A nanobody against a Gfo/Idh/MocA family oxidoreductase

The target was a Gfo/Idh/MocA family oxidoreductase from Enterobacteriaceae.

Target sequence, possibly a single domain: MTLNIGVIGTGAIGREHIRRITNNLSGAKIVAVTDVNAEAAKAAVDNYNLDAQVFPDDKTLIESGGVDAILVTSWGPAHQQSVMAGIKAGKYVFCEKPLATTAQGCME

Starting nanobody, numbered sequentially along the chain: QVQLQESGGGLVQAGGSLRLSCAASGSVSSSYTMTWYRQAPGKQREWVATMLKRGRLQYASSVEGRFTLSRDNAKNTVYLQMNSLKPEDTAVYYCNLLQGRRSYWGQGTQVTVSS

Folding the sequences together gives this model.
């Protein structure tokens, strides 16, 4: 069984997780990415040779039937919105660095 | 350079079927992702379905079970078989091809589903 992961945010933290999952983790696969900077998302797919869809926004990615879990690496209010949308959609939610903007932003 | 041409749209009664084609020409590699989007008048463009470069298929929940993607590699063409069409499926359908970091769009094909 393979966990299909969507990555929200392809900045430095997001790319580090993409690298780890792609190279080192069995049982998980990145199938979707998104970033507010569409060029950054496309670059991540190309640079890591991902078999992944680039979605235009986090909502579309989160609601995709092909994604079991989301990895939220974005910052600020967008981070909390993505986490809450993932929970509402019934997805597993992984988030990095639940920061001081909200203490309840990261739950699974 | 890649050029995309959608075809197969038209007028169909509710419950009917259409098959859309997205034909790619030019510098098309063997490794691309093809996505269908649609846009109804006055609405935001909506993701419909994607065929990933290694062949995995993904569908929006609103069309899953009714729409099916397939590919003819010899023709560099991706098909969207649309069954059990509803008036809500009325839109201009666009294909998008992602190859490397380059994204290409077709001109769109109109699908109209009458009740």

All structures and changes in binding described here came from computation, and none from experiment.

The first design carried Lys53Val in the nanobody's CDR2 loop. What the lysine touched was unknown, because the starting nanobody could not be placed reliably on the target. Predicted affinity was lower. The variant's placement was also uncertain, so no contacts explained the loss.

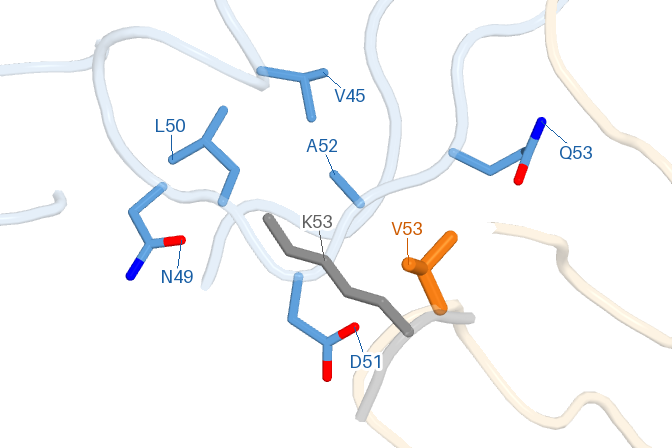
Lys53Val, with the old side chain in gray, the new one in orange and target residues, including Asn49, Leu50 and Asp51, in blue. The close-ups each come from a single predicted structure, whose polar contacts are dashed; the text counts only contacts that most of the models share.

Lys53Arg exchanged the same lysine for another positively charged residue. This design was predicted to bind worse than the start. It gave no dependable structure, but the result suggested that charge alone was not enough here.

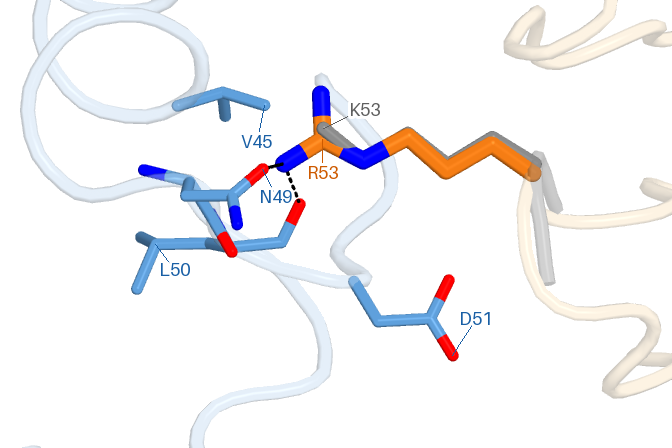
Lys53Arg beside target Val45, Asn49, Leu50 and Asp51.

Lys53Tyr + Gly100Tyr put aromatic rings into CDR2 and CDR3, again at sites of unknown contacts. The modelled interaction got weaker. With the complex unresolved, neither substitution could be singled out, and the starting nanobody remained the current lead.

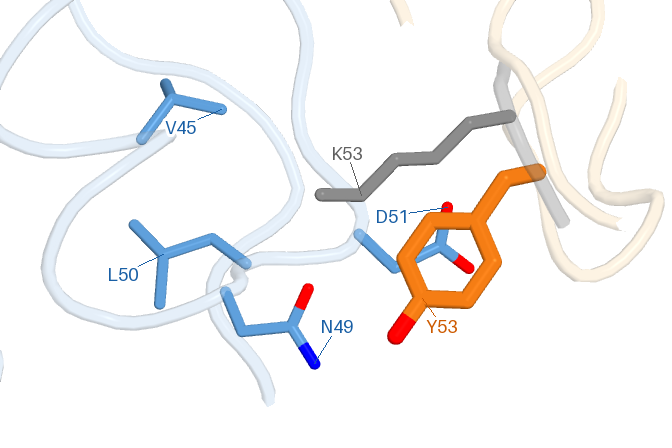
Lys53Tyr near target Val45, Asn49, Leu50 and Asp51.

Gln58Leu replaced a polar CDR2 residue, whose partners were undefined, with a hydrophobic one. Predicted affinity was about the same. The leucine lay against target Gly66, but the substitution was not kept.

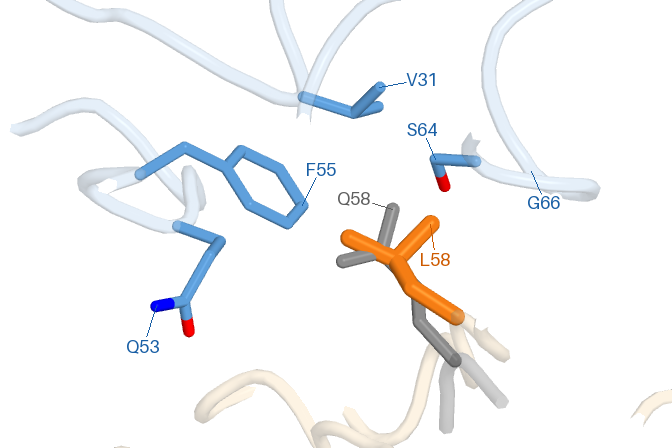
Gln58Leu with target Val31, Gln53, Phe55 and Gly66.

Arg56Ser + Tyr59Phe shortened one CDR2 side chain and removed the hydroxyl from another, neither with known contacts. The pair was predicted to bind better and became the current lead. Ser56 only grazed target Lys29, and Phe59 just reached target Gly65. Removing a positive charge near Lys29 may have eased repulsion, although the two substitutions were not tested separately.

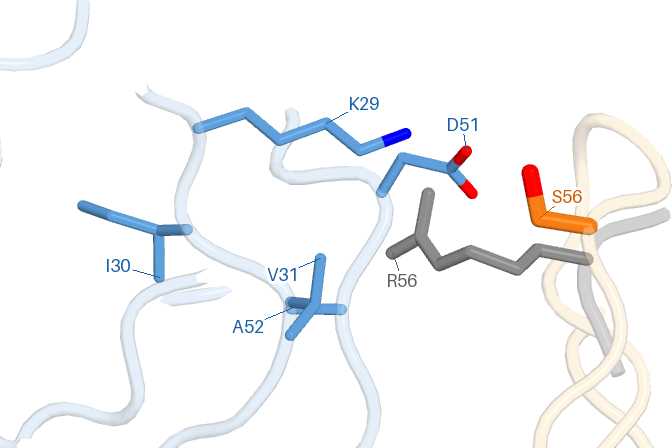
Arg56Ser near target Lys29, Val31 and Asp51.

Ser56His placed an imidazole ring where the serine had brushed target Lys29. Predicted affinity fell below that of the current lead. The nanobody no longer had a well-defined position, leaving the cause unclear.

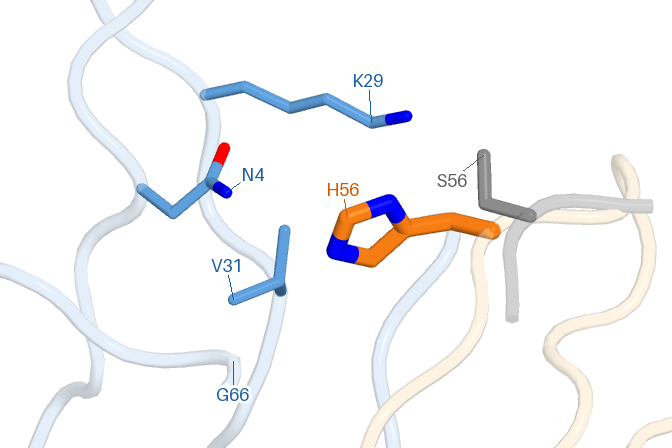
Ser56His beside target Asn4, Lys29, Val31 and Gly66.

Lys53Arg was next made in the current lead. There the lysine hydrogen-bonded to target Asn49 and the backbone of target Leu50, and it lay against target Asp51, to which its own backbone also bonded. The modelled interaction weakened. No reliable arrangement emerged; arginine's broad guanidinium group may have fitted poorly where a compact amine had served.

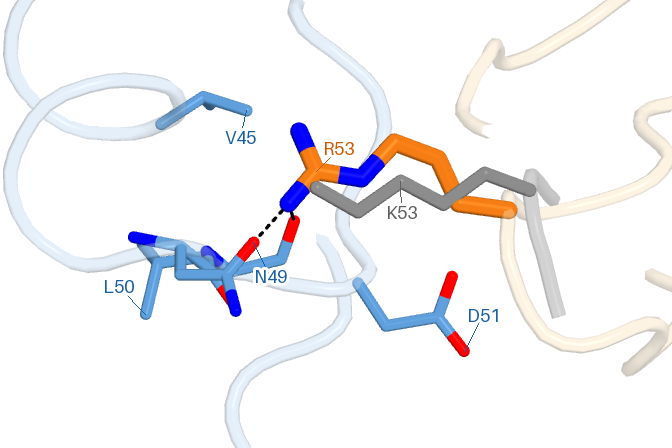
Lys53Arg with target Val45, Asn49, Leu50 and Asp51.

Arg101Tyr changed a CDR3 residue that formed a salt bridge with target Asp46, hydrogen-bonded to target Asn47 and rested against target Ala43 and Asp46. The design was predicted to bind far worse. Its contacts could not be assigned, but a neutral tyrosine cannot form the salt bridge, which was a likely cause.

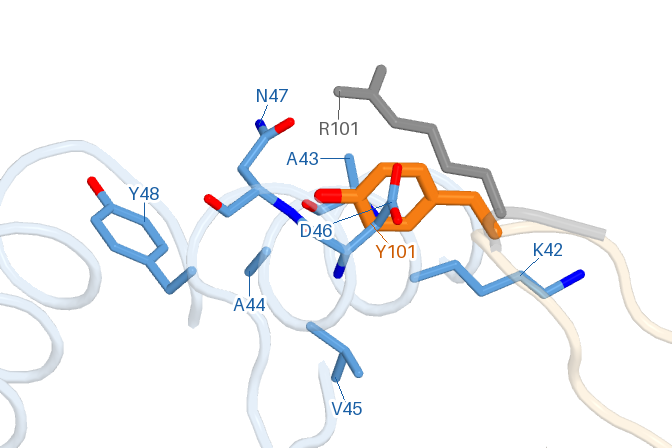
Arg101Tyr laid onto the earlier design's pose, with target Ala43, Asp46 and Asn47.

Phe59Glu + Ser103Gln altered a CDR2 residue and a CDR3 residue that lightly touched target Gly65 and Lys42, respectively. Predicted affinity was much lower, and the placement became uncertain. A negative charge at position 59 may have been costly, but its effect could not be separated from that of the glutamine.

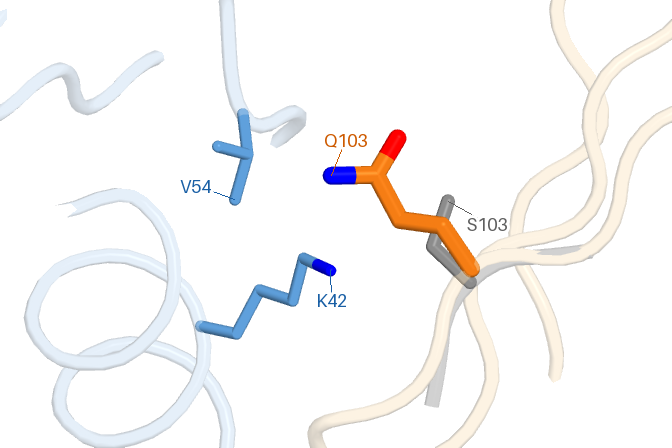
Ser103Gln laid onto the earlier design's pose, with target Lys42 and Val54.

Leu52Ile moved the branch point of a CDR2 side chain that sat against target Asp51, Ala52 and Gln53. The modelled interaction became much weaker, with no trustworthy structure. Since the two residues are alike in size and hydrophobicity, shape probably made the difference.

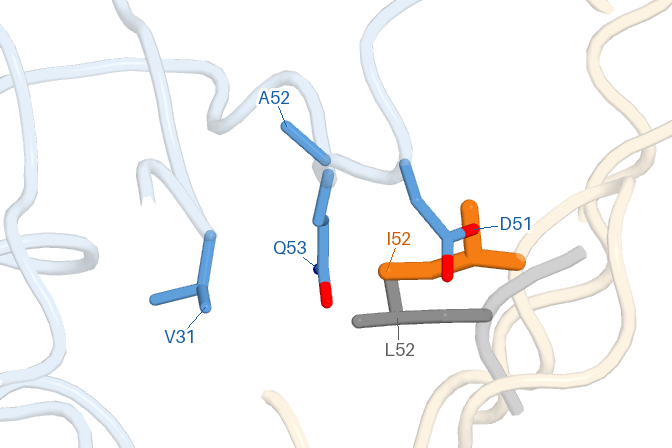
Leu52Ile among target Val31, Asp51, Ala52 and Gln53.

Gln58Leu was then made alongside Ser56 and Phe59, in a setting where the glutamine hydrogen-bonded to target Gln53 and touched target Gly66. Predicted affinity was much higher, and this design became the current lead. Leu58 gave up the hydrogen bond but packed against target Val31, Gln53, Phe55 and Gly66, probably covering this partly hydrophobic patch better than an amide could. The nanobody shifted, so that Ser56 hydrogen-bonded to target Lys29 and the Phe59 backbone to that of target Gly65, while some contacts lapsed, including the bond from Lys53 to target Asn49. As the same substitution had been neutral in the starting nanobody, its benefit appeared to depend on the changes at 56, 59 or both.

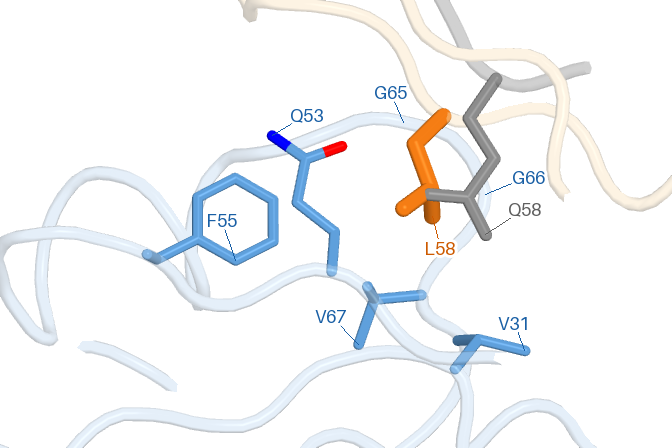
Gln58Leu among target Val31, Gln53, Phe55 and Gly66.

Leu52Tyr enlarged the residue that now lay on target Val31, Asp51 and Ala52. The variant was predicted to bind far worse. Tyrosine kept those contacts and added hydrogen bonds to target Gln53 and the Val31 backbone. However, the nanobody moved, Leu58 lost target Val31, and framework Trp47 traded target Gln53 and Thr60 for Gly66. Making room for the ring seemed to cost more than the new bonds returned.

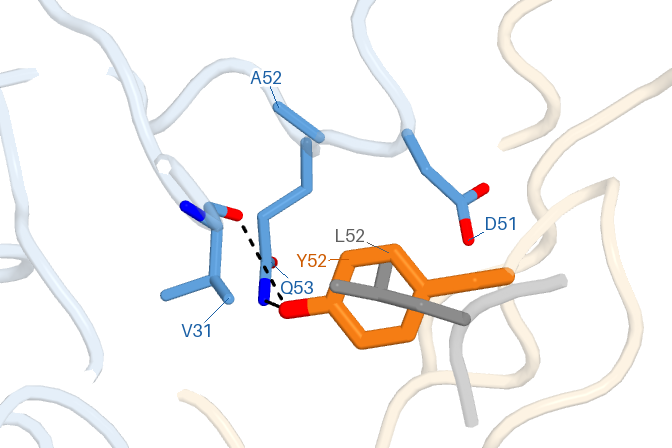
Leu52Tyr with target Val31, Asp51, Ala52 and Gln53.

Leu52Asn offered the leucine's three partners a polar side chain of similar outline. Predicted affinity dropped. Asparagine hydrogen-bonded to the target backbone at Val31, Asp51 and Gln53 but no longer packed against Val31. Polar groups must shed water to enter an interface, so these bonds may not have repaid the lost hydrophobic contact.

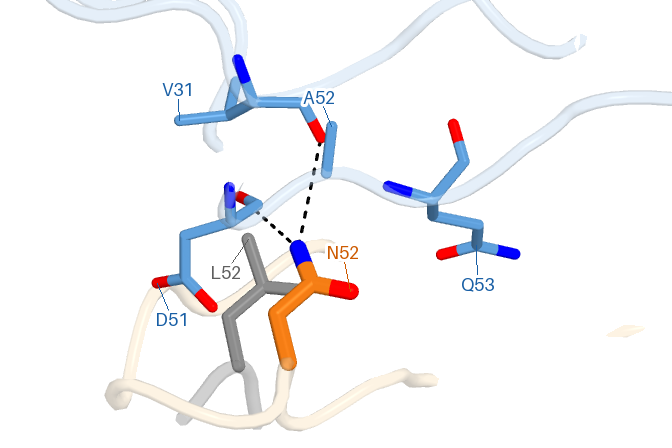
Leu52Asn beside target Val31, Asp51, Ala52 and Gln53.

Leu52Val put a shorter hydrophobic side chain into the same site. The result was a much weaker modelled interaction. Valine still touched target Asp51 and Ala52 but fell short of Val31. Like isoleucine, it branches next to the backbone, whereas asparagine, the least damaging replacement, branches where leucine does. The site thus seemed to favor both leucine's shape and its nonpolar tip.

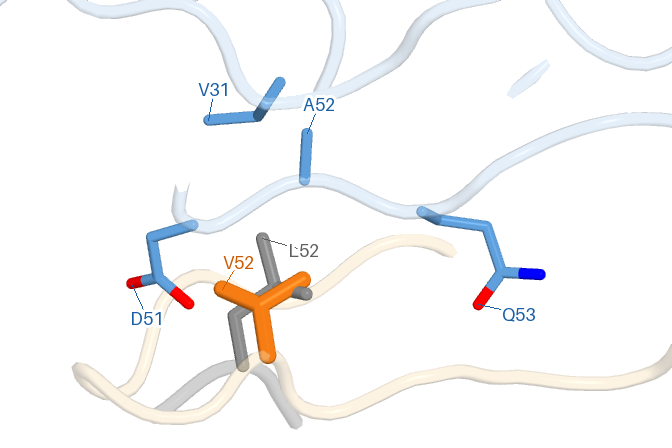
Leu52Val near target Val31, Asp51, Ala52 and Gln53.

Thr50Asn + Phe59Ile changed two CDR2 residues: the threonine both packed against and hydrogen-bonded to target Gln53, and the phenylalanine bonded backbone to backbone with target Gly65. The design was predicted to bind worse. Both positions kept their hydrogen bonds and Ile59 gained contact with Gly65, but neither Asn50 nor the nanobody's Trp47 packed against Gln53. Looser packing there may have contributed, though neither substitution was isolated.

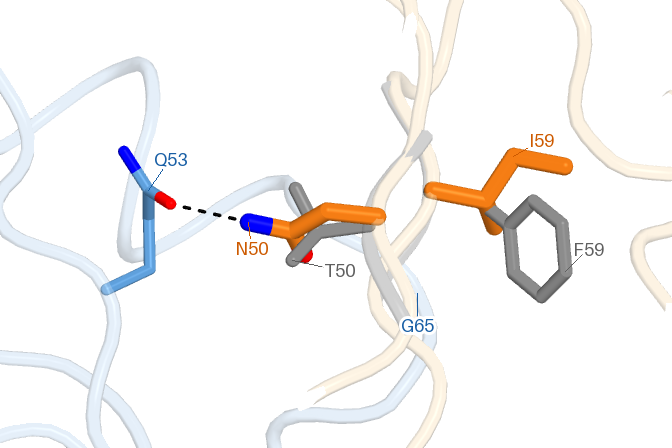
Thr50Asn + Phe59Ile with target Gln53 and Gly65.

Ser56His was tried in the presence of Leu58, with the serine now hydrogen-bonded to target Lys29. The modelled interaction got stronger, and the substitution was carried forward. Histidine lay against target Asn4, Lys29, Val31 and Gly66 and hydrogen-bonded to the Gly66 backbone. Leu52 regained target Gln53, while Leu58 lost target Val31. Histidine had been unfavorable earlier, so the shift that came with Leu58 had probably positioned the loop to accommodate the ring.

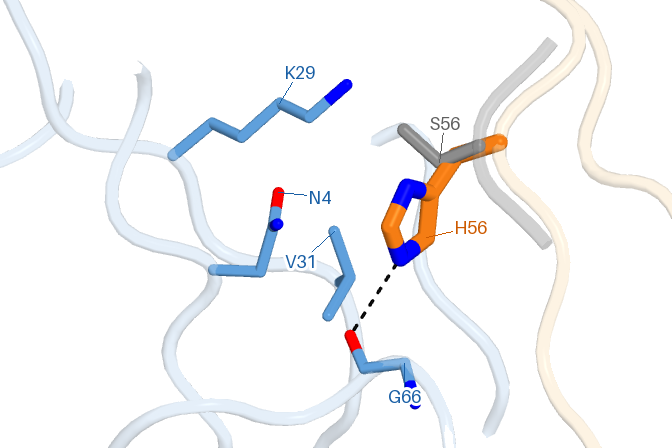
Ser56His among target Asn4, Lys29, Val31 and Gly66.

Thr50Leu + Arg101Leu put hydrophobic side chains in place of the threonine bonded to target Gln53 and the arginine paired with target Asp46. Predicted affinity was far lower, and the complex could not be modelled with confidence. Leucine's side chain can make neither polar interaction, and either loss might have been responsible.

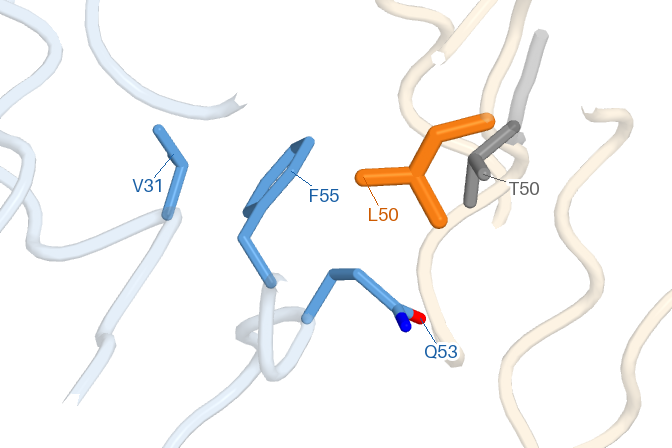
Thr50Leu near target Val31, Gln53 and Phe55.

The best design overall differed from the start by Arg56His + Gln58Leu + Tyr59Phe. It had a confidently modelled interface and was predicted to bind far better than the starting nanobody.

Its sequence was: QVQLQESGGGLVQAGGSLRLSCAASGSVSSSYTMTWYRQAPGKQREWVATMLKRGHLLFASSVEGRFTLSRDNAKNTVYLQMNSLKPEDTAVYYCNLLQGRRSYWGQGTQVTVSS

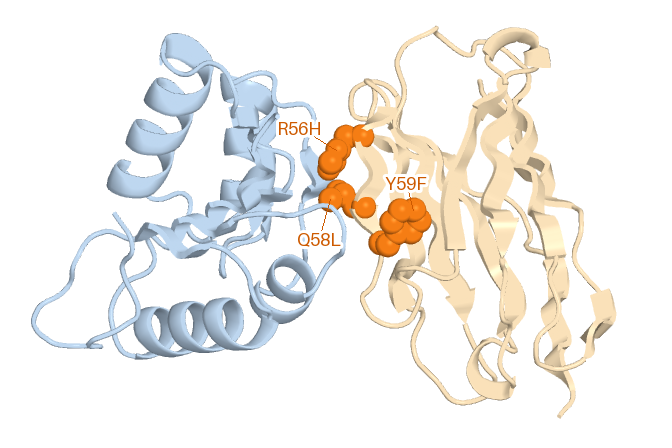
The whole final complex, with the target in pale blue, the nanobody in pale orange and the side chains that differ from the start as orange spheres.

For this target, the predictions favored an interface carried mainly by CDR2. They favored leucine at 52 against target Val31 and Asp51 to Gln53, leucine at 58 against target Gln53, Phe55 and Gly66, and, once Leu58 was present, histidine at 56 reaching target Asn4, Lys29, Val31 and Gly66. Lysine was preferred to every replacement tried at 53, and its backbone, like that of Arg54, bonded to target Asp51. Thr50 bonded to target Gln53 and the Phe59 backbone to target Gly65, although both positions were varied only in paired substitutions. Outside CDR2, Trp47 covered target Gln53, Phe55, Thr60 and Ser64, and Arg101 supplied a positive charge opposite target Asp46. The predictions disfavored aromatic, polar or beta-branched residues at 52 and designs that removed the charge at 101, and they did not reward extra hydrogen bonds at 52 gained at the expense of packing.